Side-chain swaps in a minibinder against a cupin domain

The target is a cupin type-2 domain-containing protein from Flavobacteriaceae.

Target sequence: MYQINDTIKNQAFNKLQVSKLNDGPAETLLISLEKDATFPEHTAPRDAQIIVLEGEINFHINSEVYPIKTHQDFKFPKDIPHWVKAMENSKFLIIR

Starting binder: GAEAEIIRKKNSFKARLKDEGEVNISEASLKSKLKKLEQTGKSKDLQKLFKQGLKLKPGESRKFKVTEEMAKYLGVSIDNPMAILIHAFAFDN

Predicted starting complex, target first:
Amino acid sequence: MYQINDTIKNQAFNKLQVSKLNDGPAETLLISLEKDATFPEHTAPRDAQIIVLEGEINFHINSEVYPIKTHQDFKFPKDIPHWVKAMENSKFLIIR
Amino acid sequence: GAEAEIIRKKNSFKARLKDEGEVNISEASLKSKLKKLEQTGKSKDLQKLFKQGLKLKPGESRKFKVTEEMAKYLGVSIDNPMAILIHAFAFDN
Repeated sequence: MYQINDTIKNQAFNKLQVSKLNDGPAETLLISLEKDATFPEHTAPRDAQIIVLEGEINFHINSEVYPIKTHQDFKFPKDIPHWVKAMENSKFLIIR
Repeated sequence: GAEAEIIRKKNSFKARLKDEGEVNISEASLKSKLKKLEQTGKSKDLQKLFKQGLKLKPGESRKFKVTEEMAKYLGVSIDNPMAILIHAFAFDN
């Protein structure tokens, strides 16, 4: 059954909020991150892509910081620790 | 370990760590994760947690402790309970 999903529209800014939009074959996660909140350090099991829908985040990997803004994307490899800080209220996708 | 909460909504669940955040998962996805754990026999603590969550009625919640066994199974430090919740409820593994 085909349905329109409002999860991206409706997920609130309240610290870290995580939802899975799609179970695969590609996994799609929706992250809402309140200003100054973090997505804690972790690794991805596959190479991944971030797409910022709204706001600005600082992506931390290998002691480097990559500011990613609305409508920008960023690719990063599996198995490397990374973490994210929101510089303003932000929504972004992780696709892998 | 840290104390967290699983909350049943109508057709979904929230796993909440106070003052840090929440992971949202559909009922179907939680059932699928439980089935996979039962088939492999892995992580008795996650199996128990998911079974207890699925028994909740909409609007009910249950507190639980994040355990060393969960952390070890998920490959995440026990000192990072929010990452443990994200790995347990959101990530495919």

Every structure and outcome here is a computed prediction, and none comes from an assay.

The first trial is E22H, and the predicted verdict is an impaired binder. Binder position 22 lies in strand 3, whose backbone pairs with target L16 and V18. Histidine keeps that pairing and, like the glutamate, lies against target Q17 and hydrogen bonds to it. The contacts don't explain the drop, though the lost negative charge may matter.

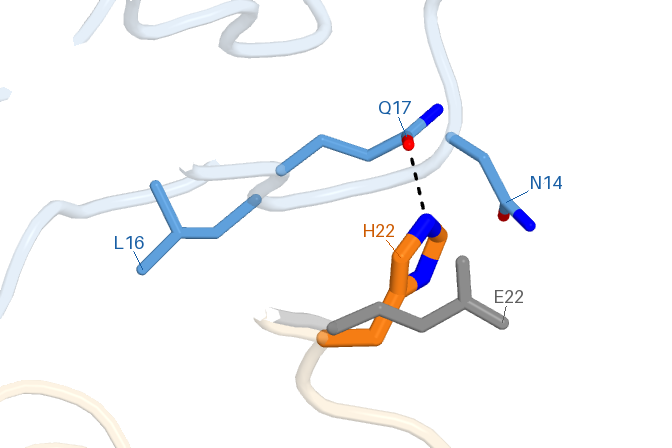
E22H near target N14, L16 and Q17, with the old side chain gray, the new one orange and target residues blue. Each close-up shows one of several predicted models, with close polar atoms joined by dashes; the text goes by what most predictions agree on, which may be fewer bonds.

H87Q with A90Y, compared with the incumbent, is predicted to reduce affinity sharply. Both sit in binder helix 4, where H87 grazes target H42 and T43 and the A90 backbone hydrogen bonds to target K20. The variant cannot be placed reliably on the target. Tyrosine may be too bulky here, but the two swaps can't be separated.

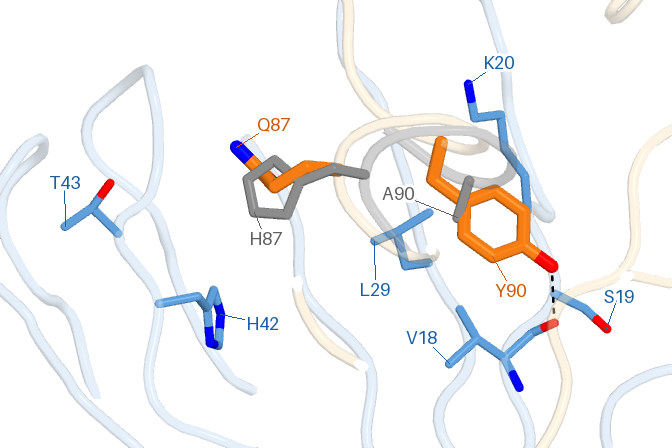
H87Q and A90Y near target V18, K20, L29, H42 and T43.

The computed binding call for N24W is a loss. In strand 3, the binder's asparagine pairs backbone to backbone with target V18, adds a further hydrogen bond to that backbone and rests against target S19. Tryptophan keeps the pairing but trades the rest for a hydrogen bond to target Q17. A small amide probably suits this strand edge better.

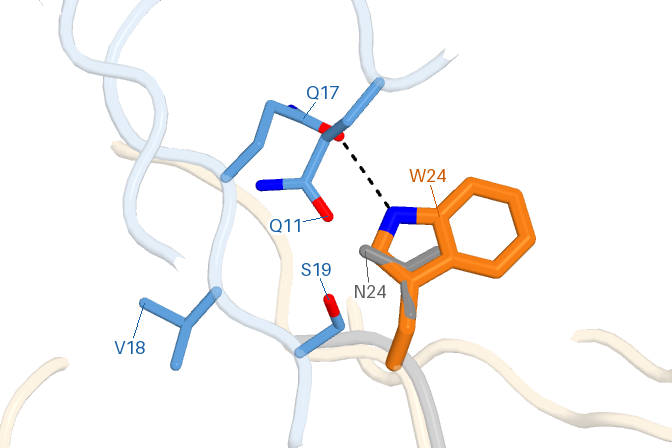
N24W near target Q11, Q17, V18 and S19.

With E22A, the binder's modelled hold is looser. Strand pairing survives, but alanine has neither the reach nor the polar group to engage target Q17, and binder I86 loses touch with target P40. The side chain at 22 seems to contribute something beyond the backbone bonds.

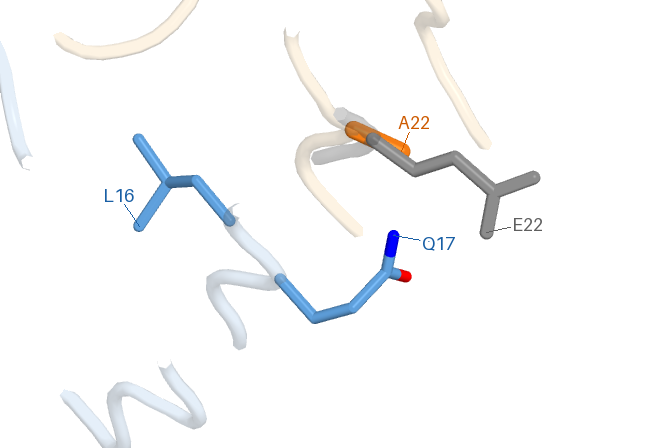
E22A beside target L16 and Q17.

Predicted affinity after K14R stands about level with the incumbent's. The lysine, in binder strand 2, only brushes target Q17, and arginine finds no lasting partner. Exchanging one long cation for another at the margin changes little, and the starting design stays.

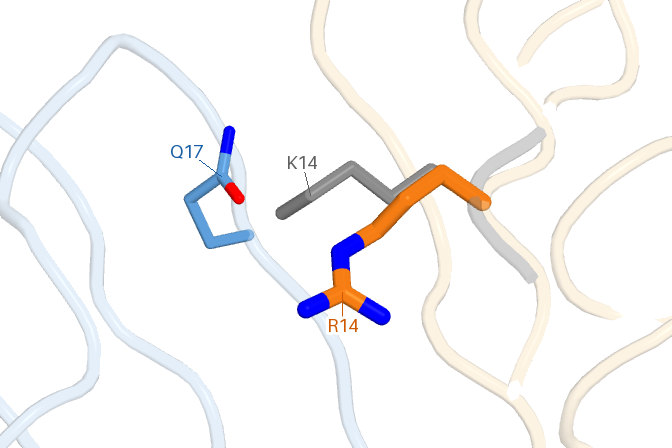
K14R near target Q17.

For K14V with I86M, the predicted verdict is an improved binder, and it becomes the incumbent. Valine at 14 makes no stable contact with the target. Methionine, in helix 4, covers the same hydrophobic patch as the isoleucine did, target V18, F39 and P40. Nearby, binder F91 gains target F39, and binder D92 forms a salt bridge with target R46. A flexible methionine may seat the helix better, or valine may favor the binder's own strand; neither swap is tested alone.

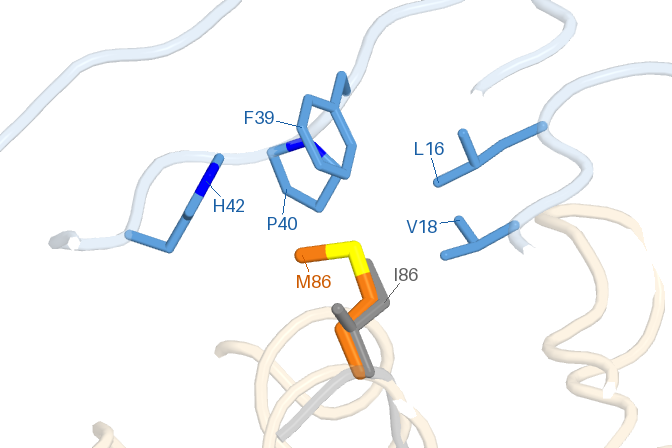
I86M among target L16, V18, F39, P40 and H42.

D19S with S29A is expected to weaken binding relative to the new incumbent. The aspartate, in the binder loop before strand 3, forms a salt bridge with target K15, which serine scarcely reaches. Alanine in helix 1 gives up the hydrogen bond from binder S29 to target D23. Either polar loss could be responsible, and a new backbone bond from binder K18 to target K15 does not compensate.

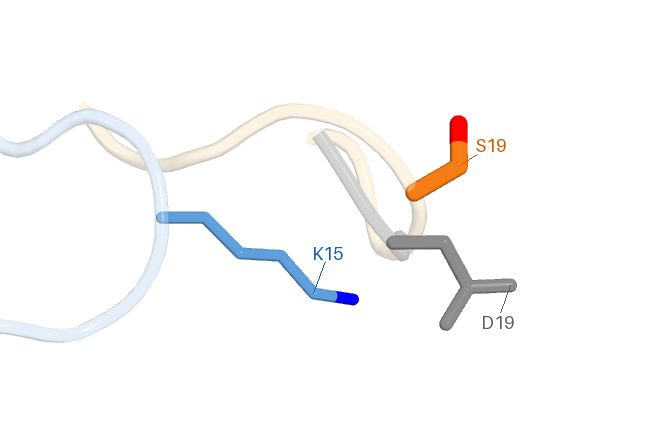
D19S beside target K15.

The predicted call for E20D with E22R is a heavy loss. At the start of binder strand 3, E20 pairs with the backbone of target L16, and the aspartate does not. Arginine at 22 still lies along target Q17 but makes no hydrogen bond to it. Binder D19 also loses its salt bridge, and binder V23 leaves target V18. The strand appears to loosen, perhaps partly because a cation now sits near target K15.

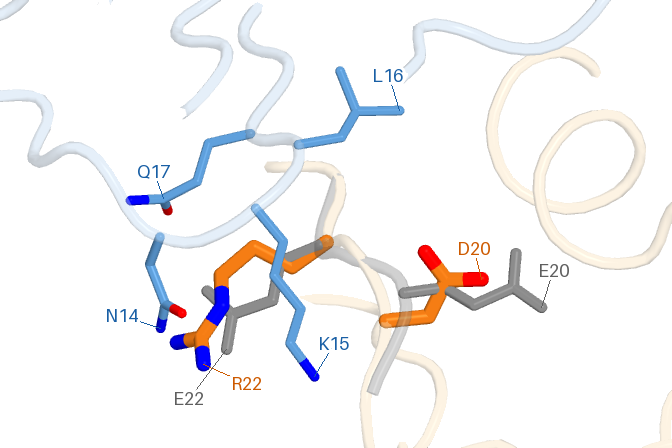
E20D and E22R near target N14, K15, L16 and Q17.

E22I leaves the binder with a looser computed hold. Isoleucine is a good strand former and preserves the backbone pairing and the contact with target Q17, but its side chain cannot hydrogen bond. Since histidine keeps that bond and also falls short, the missing acid is the more consistent explanation.

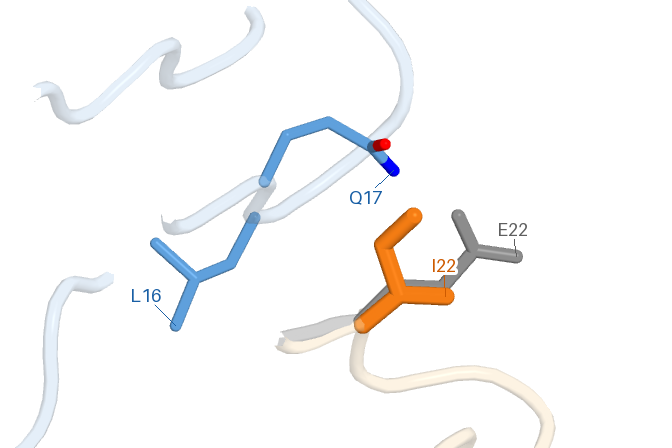
E22I beside target L16 and Q17.

After E22D, predicted affinity stands above the incumbent's, so this swap is carried forward with K14V and I86M. Aspartate does all that glutamate did with target L16, Q17 and V18, while binder F91 slips off target F39. Nothing in the contacts accounts for the gain. Possibly the shorter acid has less freedom to give up on meeting Q17.

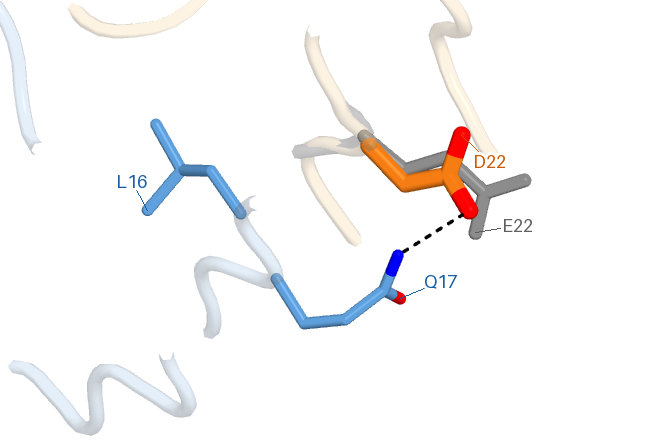
E22D beside target L16 and Q17.

The modelled verdict on G21Q with F91M is a badly impaired binder. The glycine in strand 3 sits lightly against target K15 and L16, and glutamine presses onto L16. In the binder's final loop, methionine keeps target L29 but exchanges target H42 for R96. The salt bridge from binder D19 breaks, and binder V23 and M86 both lose target V18, suggesting a disturbance across the interface.

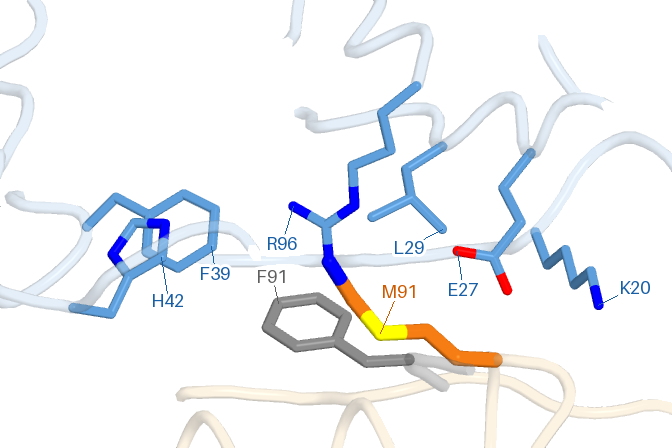
F91M among target K20, E27, L29, F39, H42 and R96.

F91M alone is predicted to reduce affinity, though less severely. Methionine again trades target H42 for R96 while keeping L29, so the flat aromatic ring probably fits between the leucine and histidine better than a flexible chain. The other contacts hold this time, which points to G21Q as the source of the previous trial's wider disruption.

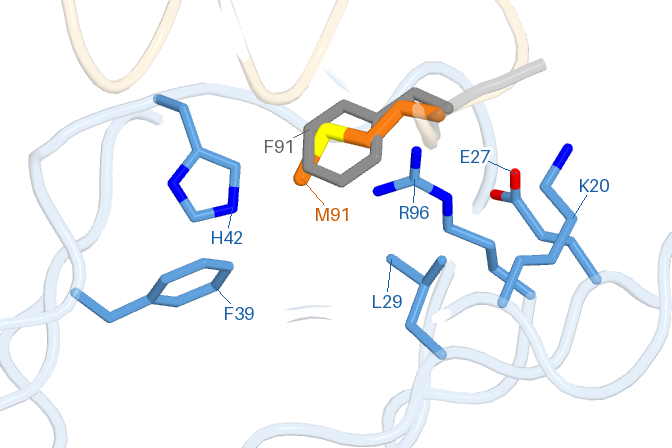
F91M on its own, with target L29, F39, H42 and R96.

For E20K with A90F, the computed call is a loss. Lysine keeps the backbone pairing with target L16, but it reverses the charge beside binder D19, whose salt bridge to target K15 disappears. Phenylalanine retains the backbone bond to target K20 and spreads over target V18, S19, K20 and L29, while binder D92 comes away from target E27. The added surface may come at the cost of displacing that loop, although either swap could drive the result.

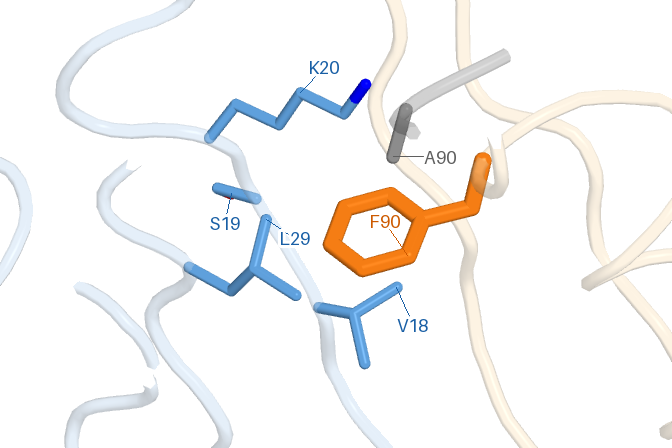
A90F against target V18, S19, K20 and L29.

G21R with D22E makes the predicted hold much looser. Arginine crowds against target K15 and L16, where glycine took almost no room, and the restored glutamate misses the hydrogen bond to target Q17. Binder D19 loses its salt bridge, and the backbone bonds from binder E20 and A90 go too. The reversion presumably costs something, but a bulky cation beside K15 is a plausible cause of the broader damage.

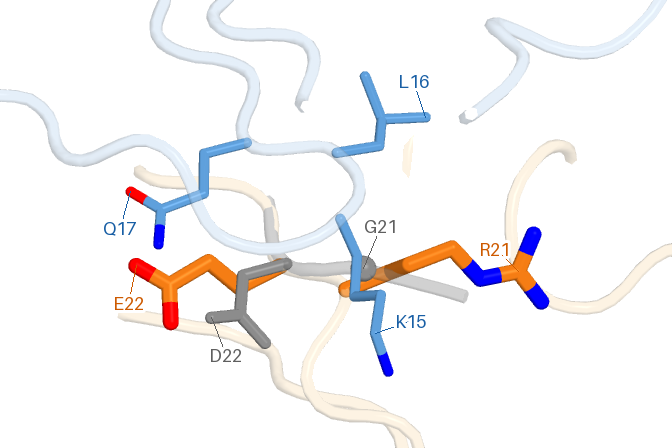
G21R and D22E near target K15, L16 and Q17.

Computed affinity after D19E with D22S stands far below the incumbent's. The longer acid at 19 still bridges to target K15. Serine keeps the strand pairing but loses hold of target Q17 altogether. That fits the preference for an acid at 22, though glutamate at 19 may share the blame for so large a drop.

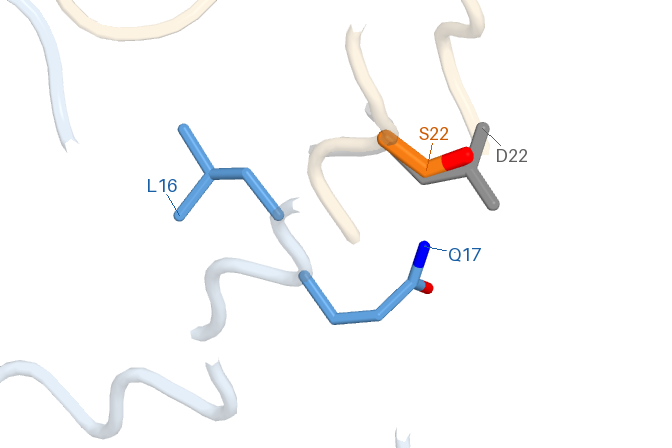
D22S beside target L16 and Q17.

D19Q with G21P earns a predicted verdict of a severely impaired binder, and no dependable bound arrangement emerges. On chemical grounds, glutamine cannot replace the aspartate's salt bridge to target K15. Proline, put where glycine skims target K15 and L16, would restrict the backbone in the middle of the pairing strand.

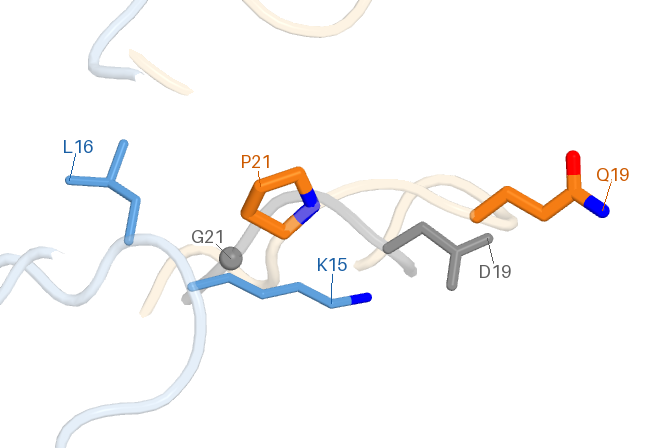
D19Q and G21P near target K15 and L16.

E20M with N24D is expected to bind less tightly than the incumbent. Both binder positions keep their strand pairing, with target L16 and V18 respectively. Aspartate touches target S19 but drops the additional hydrogen bond to the V18 backbone, probably because it lacks asparagine's donor group. Methionine also removes an acid near target K15, so the cause may be shared.

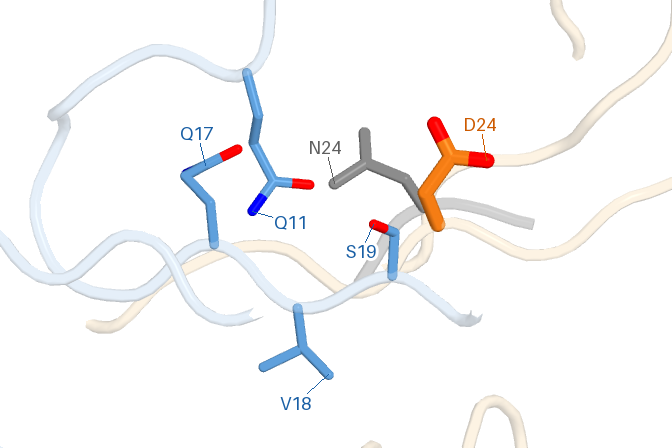
N24D near target Q11, Q17, V18 and S19.

The modelled call for D19A with F91L is a large loss, and the variant has no trustworthy placement on the target. Alanine removes the charge that pairs with target K15, and leucine removes the ring lying against target L29 and H42. Weakening two separate anchors at once may be more than the interface tolerates.

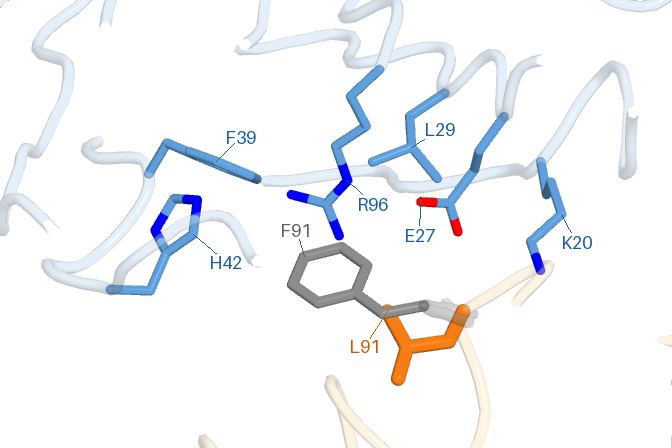
F91L, with the variant laid onto the earlier design's pose, near target L29, F39, H42 and R96.

With A90M, the predicted hold is much looser. Methionine keeps the backbone bond to target K20 and adds contact with target V18, S19, K20 and L29. However, binder V23 and M86 lose target V18, and binder D92 loses its backbone bond to target E27. The larger side chain seems to act as a wedge, consistent with the losses in the variants carrying tyrosine or phenylalanine here.

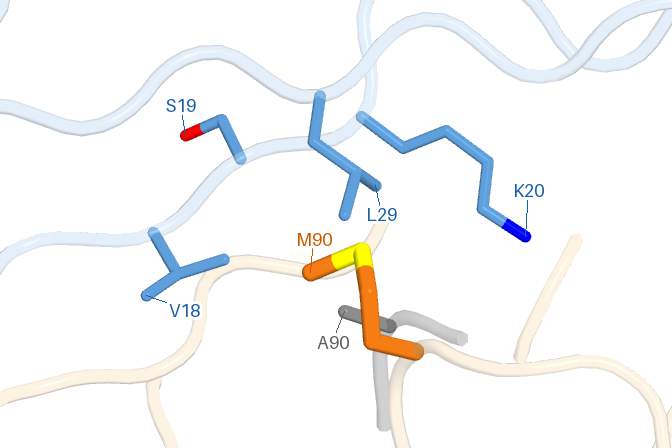
A90M against target V18, S19, K20 and L29.

The best design overall carries K14V, I86M and E22D. It is predicted to bind far better than the start, with a confidently modelled interface.

Final binder: GAEAEIIRKKNSFVARLKDEGDVNISEASLKSKLKKLEQTGKSKDLQKLFKQGLKLKPGESRKFKVTEEMAKYLGVSIDNPMAILMHAFAFDN

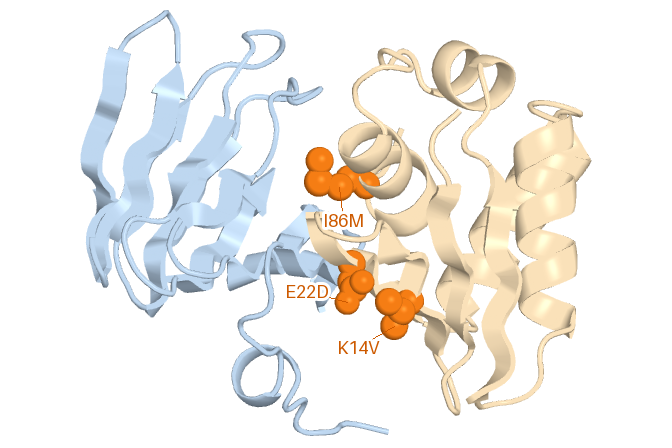
The final complex, with the target pale blue, the binder pale orange and the side chains that differ from the start as orange spheres.

The predictions favor a binder that pairs a strand with target L16 and V18 through positions 20, 22 and 24. Along that stretch they favor aspartate at 19 for target K15, glycine at 21, an acid at 22 facing target Q17, best of all aspartate, and asparagine at 24 for the target's backbone. The hydrophobic patch of target L16, V18, F39 and P40 is covered by binder V23, M82 and M86, the last having helped in company with valine at 14. Beyond these, the models prefer a small alanine at 90 and an aromatic ring at 91 against target L29 and H42, with binder D92 bridging to target K20.

They disfavor stripping acids from the binder's 19 to 22 segment, adding cations there, and putting bulk at 21, 24 or 90, though several of these lessons rest on paired swaps. At 21 and 90, larger side chains that touch more of the target come with lost contacts elsewhere and weaker predicted binding.